Scientist: The target is a DUF2188 domain-containing protein from Streptomyces, or possibly one domain of it: METQRYTIGKRDEEGFYPVTVDQTPAGTVHRRHGSWYATMPGHPVQRAADRHQAAAHLVTLIDQGKRPPSPLRPPSTHPPTGCAPP

The starting binder is a nanobody, numbered sequentially along its chain: QVQLVESGGGSVQAGGSLRLSCAASGSTSNILRIGWYRQAPGKQRELVAAIIGWDLIYYADFVKGRFTISRDNAKNTVYLQMNSLKPEDTAVYYCKANALDSRSPSGISYYWGQGTQVTVSS

Predicted complex (target, then binder):
């Protein structure tokens, strides 16, 4: 059996479910007034009939090359030094 | 990391208008939603209005067309235009942002401004 590409996490206090795609945070899904919505930073929301169709929209956006910028990293405790501009 | 700074609060008589501003800085490209909450004395904090993703806007039912949320992407600033203010709109108004963050267990981090007081006298 193939592995599902997304995971829908626990609903937060505001009613949003975090979604990972290929084990990387991709966005959220949520329900409002009978519809589901998928949200990715900087993109129009995608409306769907249920939470799984909404999460699948995030997979589609990623496959179209619309992934948000690289995941956030903690800053190094020793920022790079000695690098000169070209 | 996202920093949020509110401005534009103050005192106004009922029927008046105020415009709140929330300037966002830092990793703003990871923001999933940004909006306004308010808290009156002795009450729980409540949603006023939010922009979700690029284009979806929510308003709380009590807004009833009196408030408008908008943003200026060039300035990374979100506004709340509040018209026809009533004494019951008196509260501290907070800007909140939710953003992708791979360091968070849920993948989402939450950021709050310090709040701006709005006082509406009758």
């Amino acid at each position: 059996m193939e592995t599902q590409r997304y995971t829908i996490g626990k609903r937060d206090e505001e009613g949003f479910y975090p979604v990972t795609v290929d084990q990387t945070p991709a966005g959220t899904v949520h329900r409002r007034h009978g519809s589901w919505y998928a949200t990715m930073p900087g993109h129009p929301v995608q409306r769907a009939a249920d939470r799984h169709q909404a999460a699948a929209h995030l997979v589609t956006l990623i496959d179209q090359g619309k992934r948000p910028p690289s995941p956030l990293r903690p800053p190094s405790t020793h920022p790079p030094t000695g690098c000169a501009p070209p | 990391q996202v920093q949020l700074v509110e401005s534009g609060g103050g005192s106004v008589q009922a029927g008046g208008s105020l415009r709140l501003s929330c300037a966002a800085s830092g990793s703003t490209s990871n923001i999933l939603r940004i909006g306004w909450y308010r808290q009156a004395p002795g009450k729980q904090r409540e949603l006023v209005a939010a922009i979700i993703g690029w284009d979806l806007i929510y308003y709380a039912d009590f807004v009833k067309g009196r408030f408008t949320i908008s943003r200026d992407n060039a300035k990374n600033t979100v506004y709340l235009q509040m018209n026809s203010l009533k004494p019951e709109d008196t509260a501290v108004y907070y800007c909140k942002a939710n953003a992708l963050d791979s360091r968070s267990p849920s993948g989402i981090s939450y950021y709050w401004g310090q709040g701006t007081q709005v006082t509406v006298s009758s």

How does it sit?

Colleague: All structures and binding outcomes here are computed, not measured. The binder's CDR1 lies against target G27, F16 and T39 to P41, while its CDR2 covers target H30, R32 and the loop from G42 to V45. CDR3 reaches target P25 and A26, and several polar binder side chains meet the acidic D12 and E14 of the target.

Scientist: The first step is D55W. Binder D55 rests on target P44 and hydrogen-bonds to the V45 backbone. Is the prediction gain, loss or no real change?

Colleague: Loss. Tryptophan keeps P44 and reaches target P79, P80 and C83, but the hydrogen bond goes. Contact with that proline-rich tail apparently cannot make up for it.

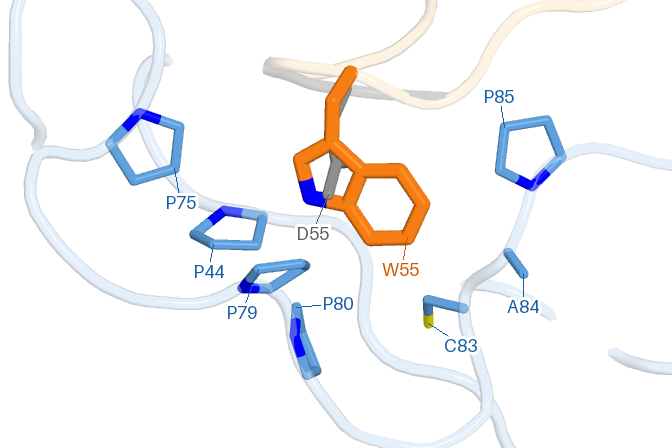
D55W near target P44, P79, P80 and C83, with the old binder laid onto the new pose, the old side chain gray, the new one orange and target residues blue. Only one of the repeated predictions is pictured each time, with dashes for its possible hydrogen bonds; the text counts only contacts that most of the models share.

Scientist: Binder A99, in CDR3, has no steady target contact. Which way does A99V move predicted binding?

Colleague: Neither way. The pose shifts and binder R33 settles against target E14, but valine finds no steady partner, so its extra bulk probably goes unused.

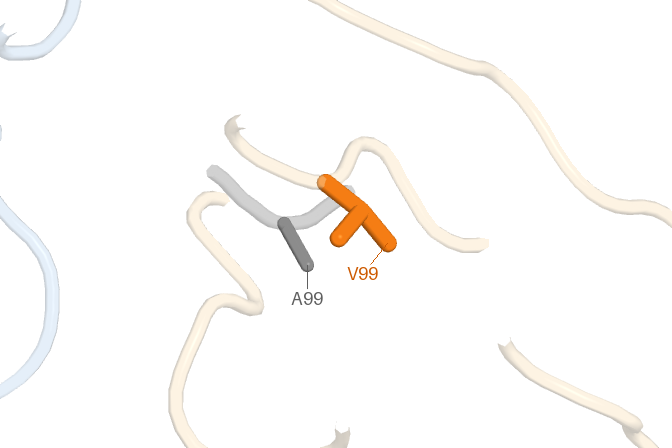
A99V, with no target residue close enough to be drawn.

Scientist: Binder N30 only grazes target P41. Does N30D improve predicted binding?

Colleague: No, it's roughly neutral. Aspartate brushes target P41 and P71, and elsewhere binder I108 meets target P18. Those prolines offer the new charge no partner.

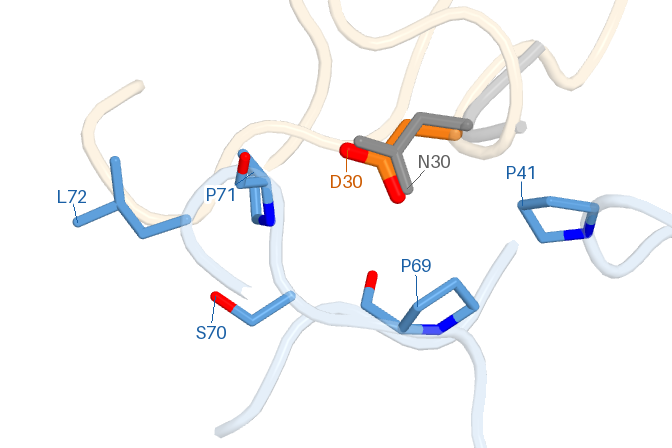
N30D near target P41, P69 and P71.

Scientist: Binder S102 lies against target P25. Should I prioritize S102V?

Colleague: No particular reason; predicted binding is about unchanged. Valine keeps P25, and in a shifted pose binder R33 leans on target E14. The serine hydroxyl seems dispensable.

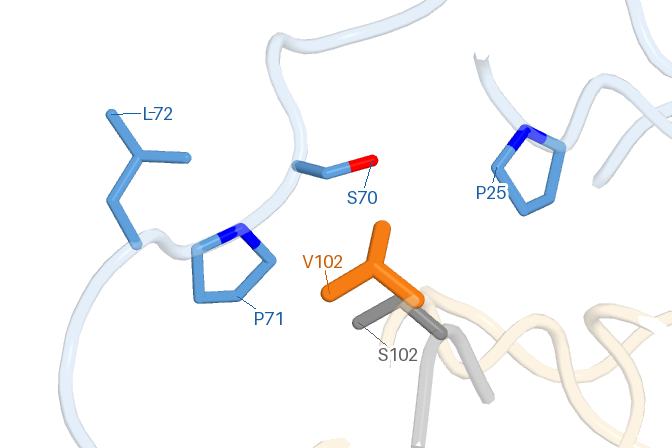
S102V near target P25 and S70 to L72.

Scientist: Binder L100 nestles among target P25, A26 and P41, and binder Y110 hydrogen-bonds to target D12. Say we engineer in L100K+Y110F. Gain, loss or no real change?

Colleague: A large predicted loss. The variant cannot be placed on the target with confidence, so its contacts are unknown. Lysine brings charge to a nonpolar patch, and phenylalanine lacks the hydroxyl that served D12. Either or both could be responsible.

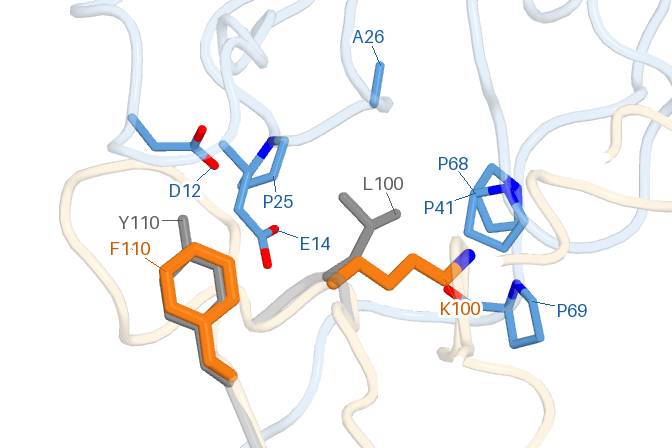
L100K+Y110F laid onto the earlier design's pose, near target D12, E14, P25, A26 and P41.

Scientist: Binder D101 makes no consistent contact. What direction is predicted for D101S?

Colleague: No real movement. The pose shifts, serine skims target P25, and neighboring binder S102 loses its hold there. The acid apparently adds little to the interface.

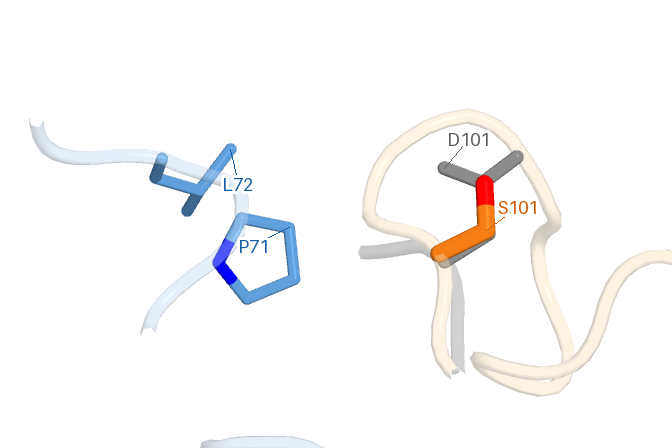
D101S near target P71 and L72.

Scientist: Binder L32 sits against target G27, T39, M40 and P41, and D55 has its P44 contact and V45 hydrogen bond. Does L32W+D55N improve binding?

Colleague: No, it's predicted to be roughly neutral. In a shifted pose, tryptophan keeps T39 and P41 and trades G27 and M40 for target F16 and T28. Binder L100 picks up G27, and I108 meets target P18. Asparagine preserves what D55 did, suggesting that hydrogen bonding matters more there than charge.

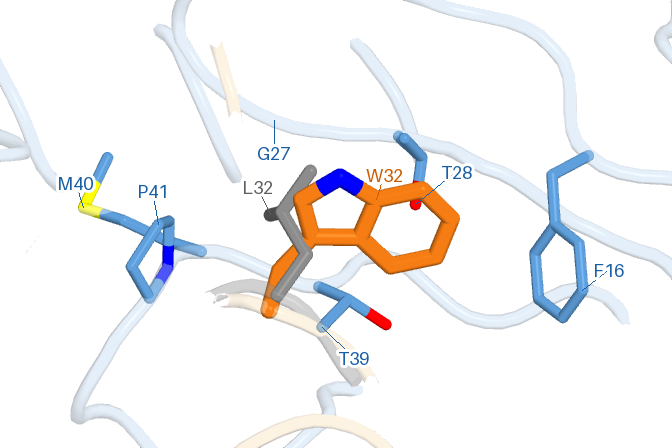
L32W near target F16, G27, T28 and T39 to P41.

Scientist: Binder G53 lightly touches target T39, M40, H43 and V45, while binder Y59 grazes target R32. Should I prioritize G53N+Y59H?

Colleague: No, deprioritize it; predicted binding falls sharply. Asparagine contacts T39 and hydrogen-bonds to the M40 and H43 backbones, while histidine has no steady contact. The pose shifts, and although binder D55 gains packing against V45, binder W54 loses target G42 and H43, including a backbone-to-backbone hydrogen bond. A side chain at 53 may pry the loops apart, but Y59H could contribute too.

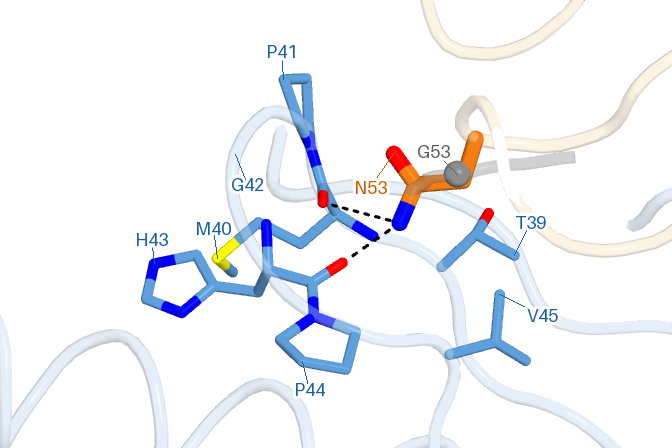
G53N near the target stretch from T39 to V45.

Scientist: Binder I31 brushes target P41 and G42, and binder I52 presses on target F16, H30 and T39. With I31W+I52L, is it gain, loss or no real change?

Colleague: A predicted loss. The pose moves, tryptophan only skims P41, and leucine retains just F16. The added bulk at 31 finds little to hold, though this step cannot separate the two replacements.

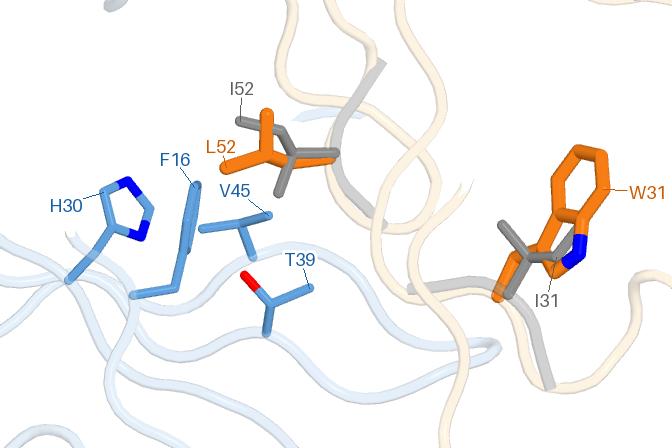
I31W+I52L, with the old binder laid onto the new pose, near target F16, H30, T39 and V45.

Scientist: Back to binder S102, against target P25. Which way does S102N send binding?

Colleague: Neither way, by prediction. The pose shifts and asparagine only brushes target T24 and P25, so firm contact here seems optional.

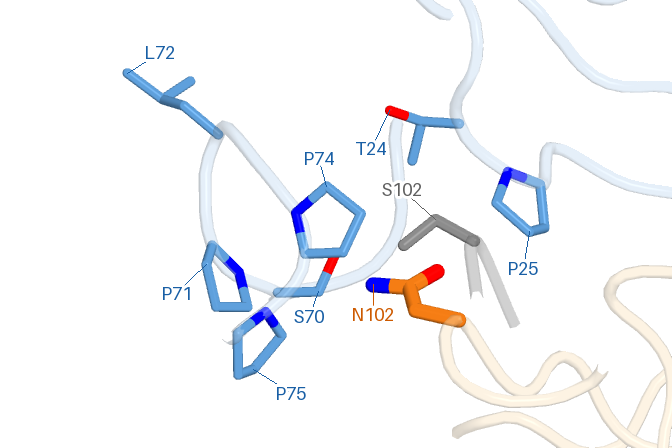
S102N near target T24, P25 and S70 to L72.

Scientist: Does I52V improve predicted binding, given that binder I52 touches target F16, H30 and T39?

Colleague: No, it's roughly neutral. The shorter valine keeps F16 and T39 and gives up H30, a contact that evidently counts for little at this position.

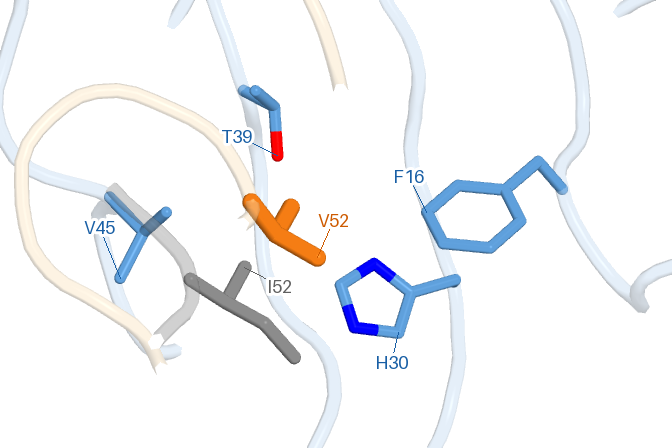
I52V near target F16, H30, T39 and V45.

Scientist: Should I prioritize L100M, replacing the binder leucine among target P25, A26 and P41?

Colleague: No; predicted binding falls a long way. Methionine keeps those neighbors and adds target G27, but the pose shifts. Binder L32 loses G27, and binder W54 loses target P44 and its backbone bond to H43. The longer, unbranched chain may unsettle how the other loops sit.

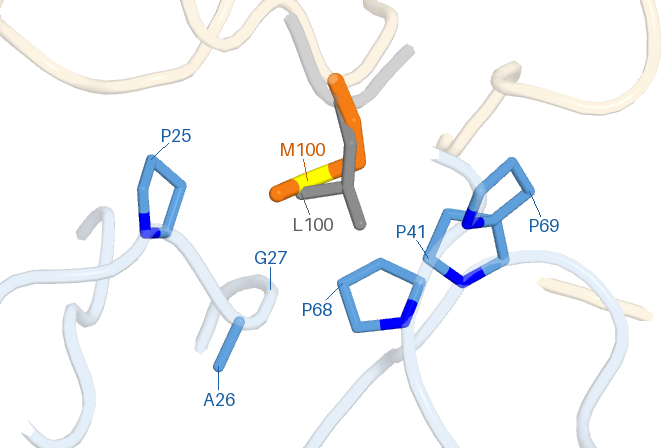
L100M near target P25 to G27, P41, P68 and P69.

Scientist: Binder R33 forms salt bridges with target D12 and E14 and lies against F16. Say we introduce R33S. Gain, loss or no real change?

Colleague: A predicted gain, making this the running best. Serine has no steady contact, but the pose shifts: binder Y37 closes against target E14, I108 against P18, and Y110 against D12. Removing the long arginine may let these residues settle closer. Salt bridges also carry a cost in displaced water, so they need not be a net benefit.

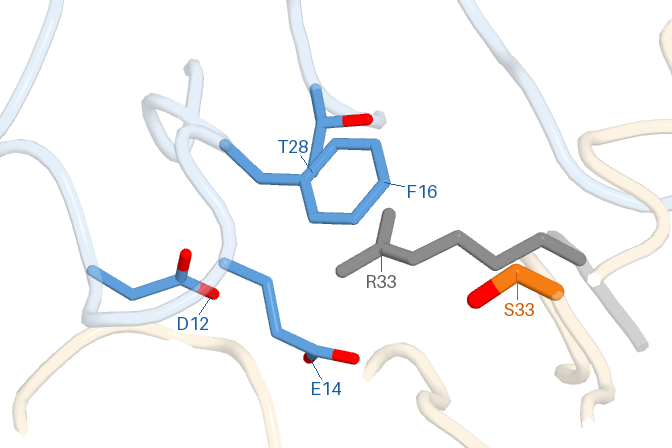
R33S near target D12, E14, F16 and T28.

Scientist: With R33S carried forward, binder N30 grazes target P41 and P69, and W54 covers target G42, H43 and P44. What direction is predicted for N30S+W54L?

Colleague: Upward, and both replacements join the running best. Serine makes the same faint contacts. Leucine covers the same loop and restores the backbone bond to H43, which is absent with R33S alone. The smaller side chain may let the backbones align, though neither replacement is isolated here.

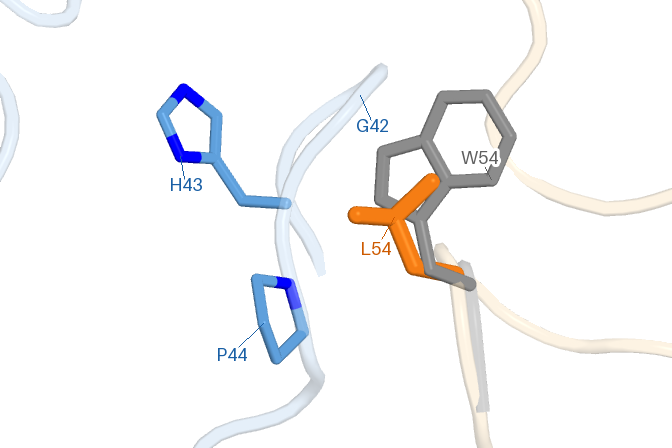
W54L near target G42, H43 and P44.

Scientist: In that design, binder L32 still contacts target G27, T39, M40 and P41. Does L32G improve binding?

Colleague: No, predicted binding gets worse. Glycine only brushes T39 and P41, although binder S29 gains target P69. Removing the side chain probably leaves a gap over this patch, which either leucine or tryptophan can cover.

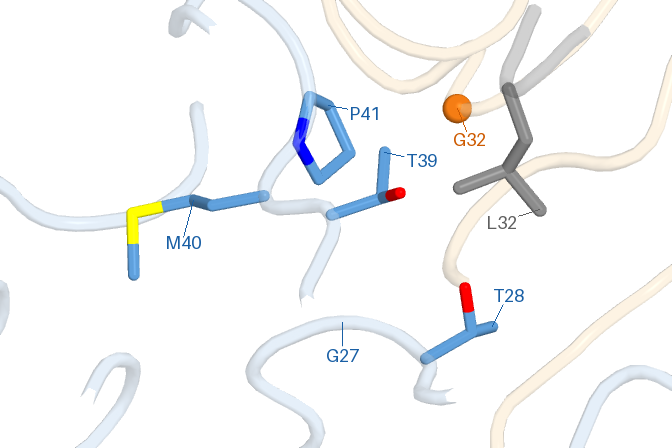
L32G near target G27, T28 and T39 to P41.

Scientist: Binder Y58 lies against target H30 and R32 and hydrogen-bonds to H30, while binder S102 touches target P25. Should I prioritize Y58I+S102A?

Colleague: No particular reason; predicted binding stays about level. Isoleucine keeps R32 but loses H30, and alanine keeps P25. The bond to H30 looks dispensable, at least in this pairing.

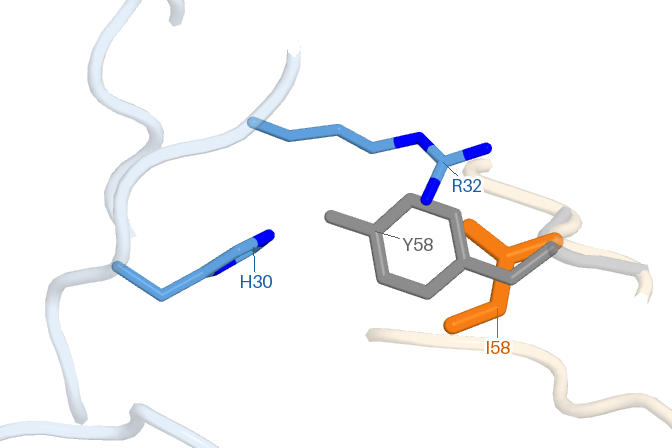
Y58I near target H30 and R32.

Scientist: Now I52L alone, where binder I52 still meets target F16, H30 and T39. Gain, loss or no real change?

Colleague: No real change is predicted, although leucine again keeps only F16. That points toward I31W as the cause of the earlier loss, but the rest of the binder now differs, so it remains an inference.

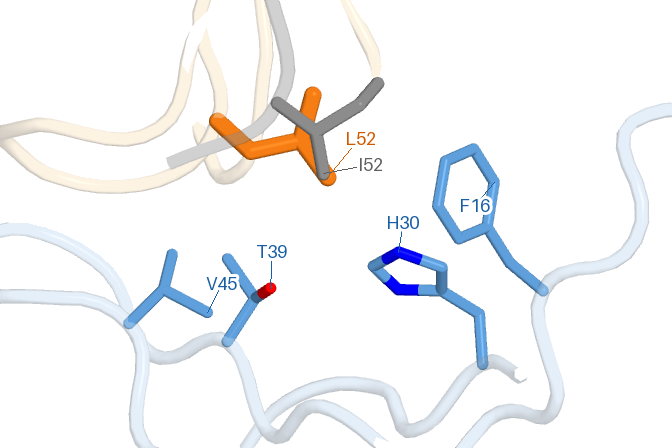
I52L near target F16, H30, T39 and V45.

Scientist: Binder S29 skims target P41 and P69, and L100 now contacts target P25, A26, P41 and P68. Which direction for S29M+L100M?

Colleague: Downward; predicted binding deteriorates. M29 rests on P69 and M100 adds target G27, but binder L54 loses target G42 and S102 loses P25. This echoes L100M alone, where extra local contact came with losses elsewhere, though S29M may play a part.

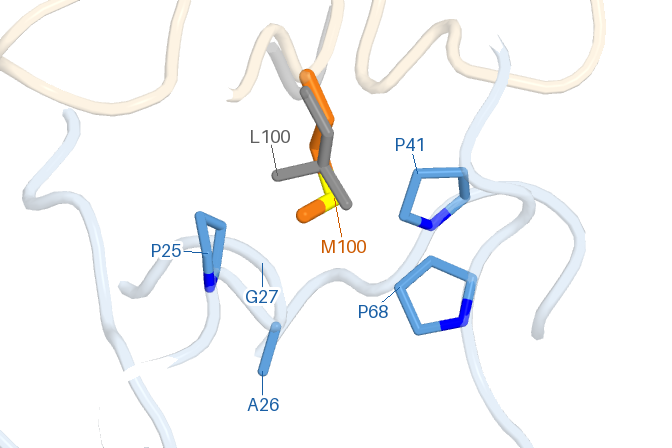
L100M near target P25 to G27, P41 and P68.

Scientist: Which design comes out best overall?

Colleague: The one carrying N30S+R33S+W54L, which is predicted to bind far better than the start and has a confidently modeled interface.

Its sequence is: QVQLVESGGGSVQAGGSLRLSCAASGSTSSILSIGWYRQAPGKQRELVAAIIGLDLIYYADFVKGRFTISRDNAKNTVYLQMNSLKPEDTAVYYCKANALDSRSPSGISYYWGQGTQVTVSS

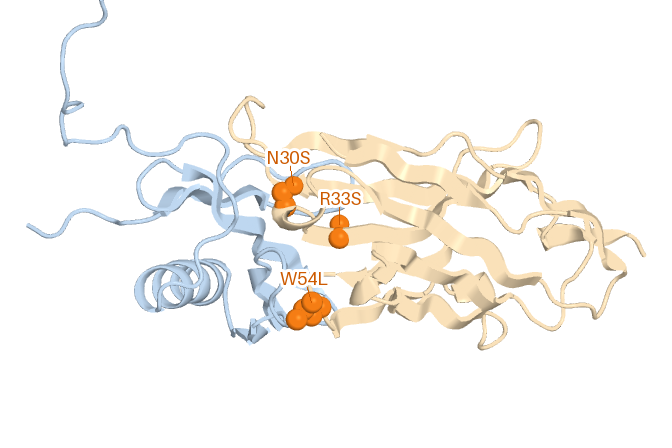
The whole final complex, with the target pale blue, the binder pale orange and the side chains that differ from the start as orange spheres.

Scientist: So what does this target want from a binder?

Colleague: The predictions favor nonpolar cover around target P41, from binder L32 on the G27 and T39 side and L100 on the P25 and A26 side. Position 32 seems to need bulk, while 100 does best as leucine.

Along target G42 to V45, they favor a close backbone fit: glycine at binder 53, leucine at 54 with its backbone bonded to H43, and aspartate or asparagine at 55 to bond with V45. Binder L56 adds contact with target Y37 and V45.

At the acidic loop, they favor serine over arginine at binder 33. Binder Y37, K96 and N98 then hold target E14, and Y110 holds D12, though none of those four is varied alone. Nearby, binder I108 rests on target P18. Binder 52 tolerates isoleucine, valine or leucine against target F16, and 102 accepts several small or medium side chains.

The predictions argue against glycine at 32, tryptophan at 55 and methionine at 100. Lysine at 100, phenylalanine at 110, asparagine at 53, histidine at 59, tryptophan at 31 and methionine at 29 are suspect only as members of pairs. Above all, they warn against adding local contacts that cost the binder its fit along the target's G42 to V45 loop.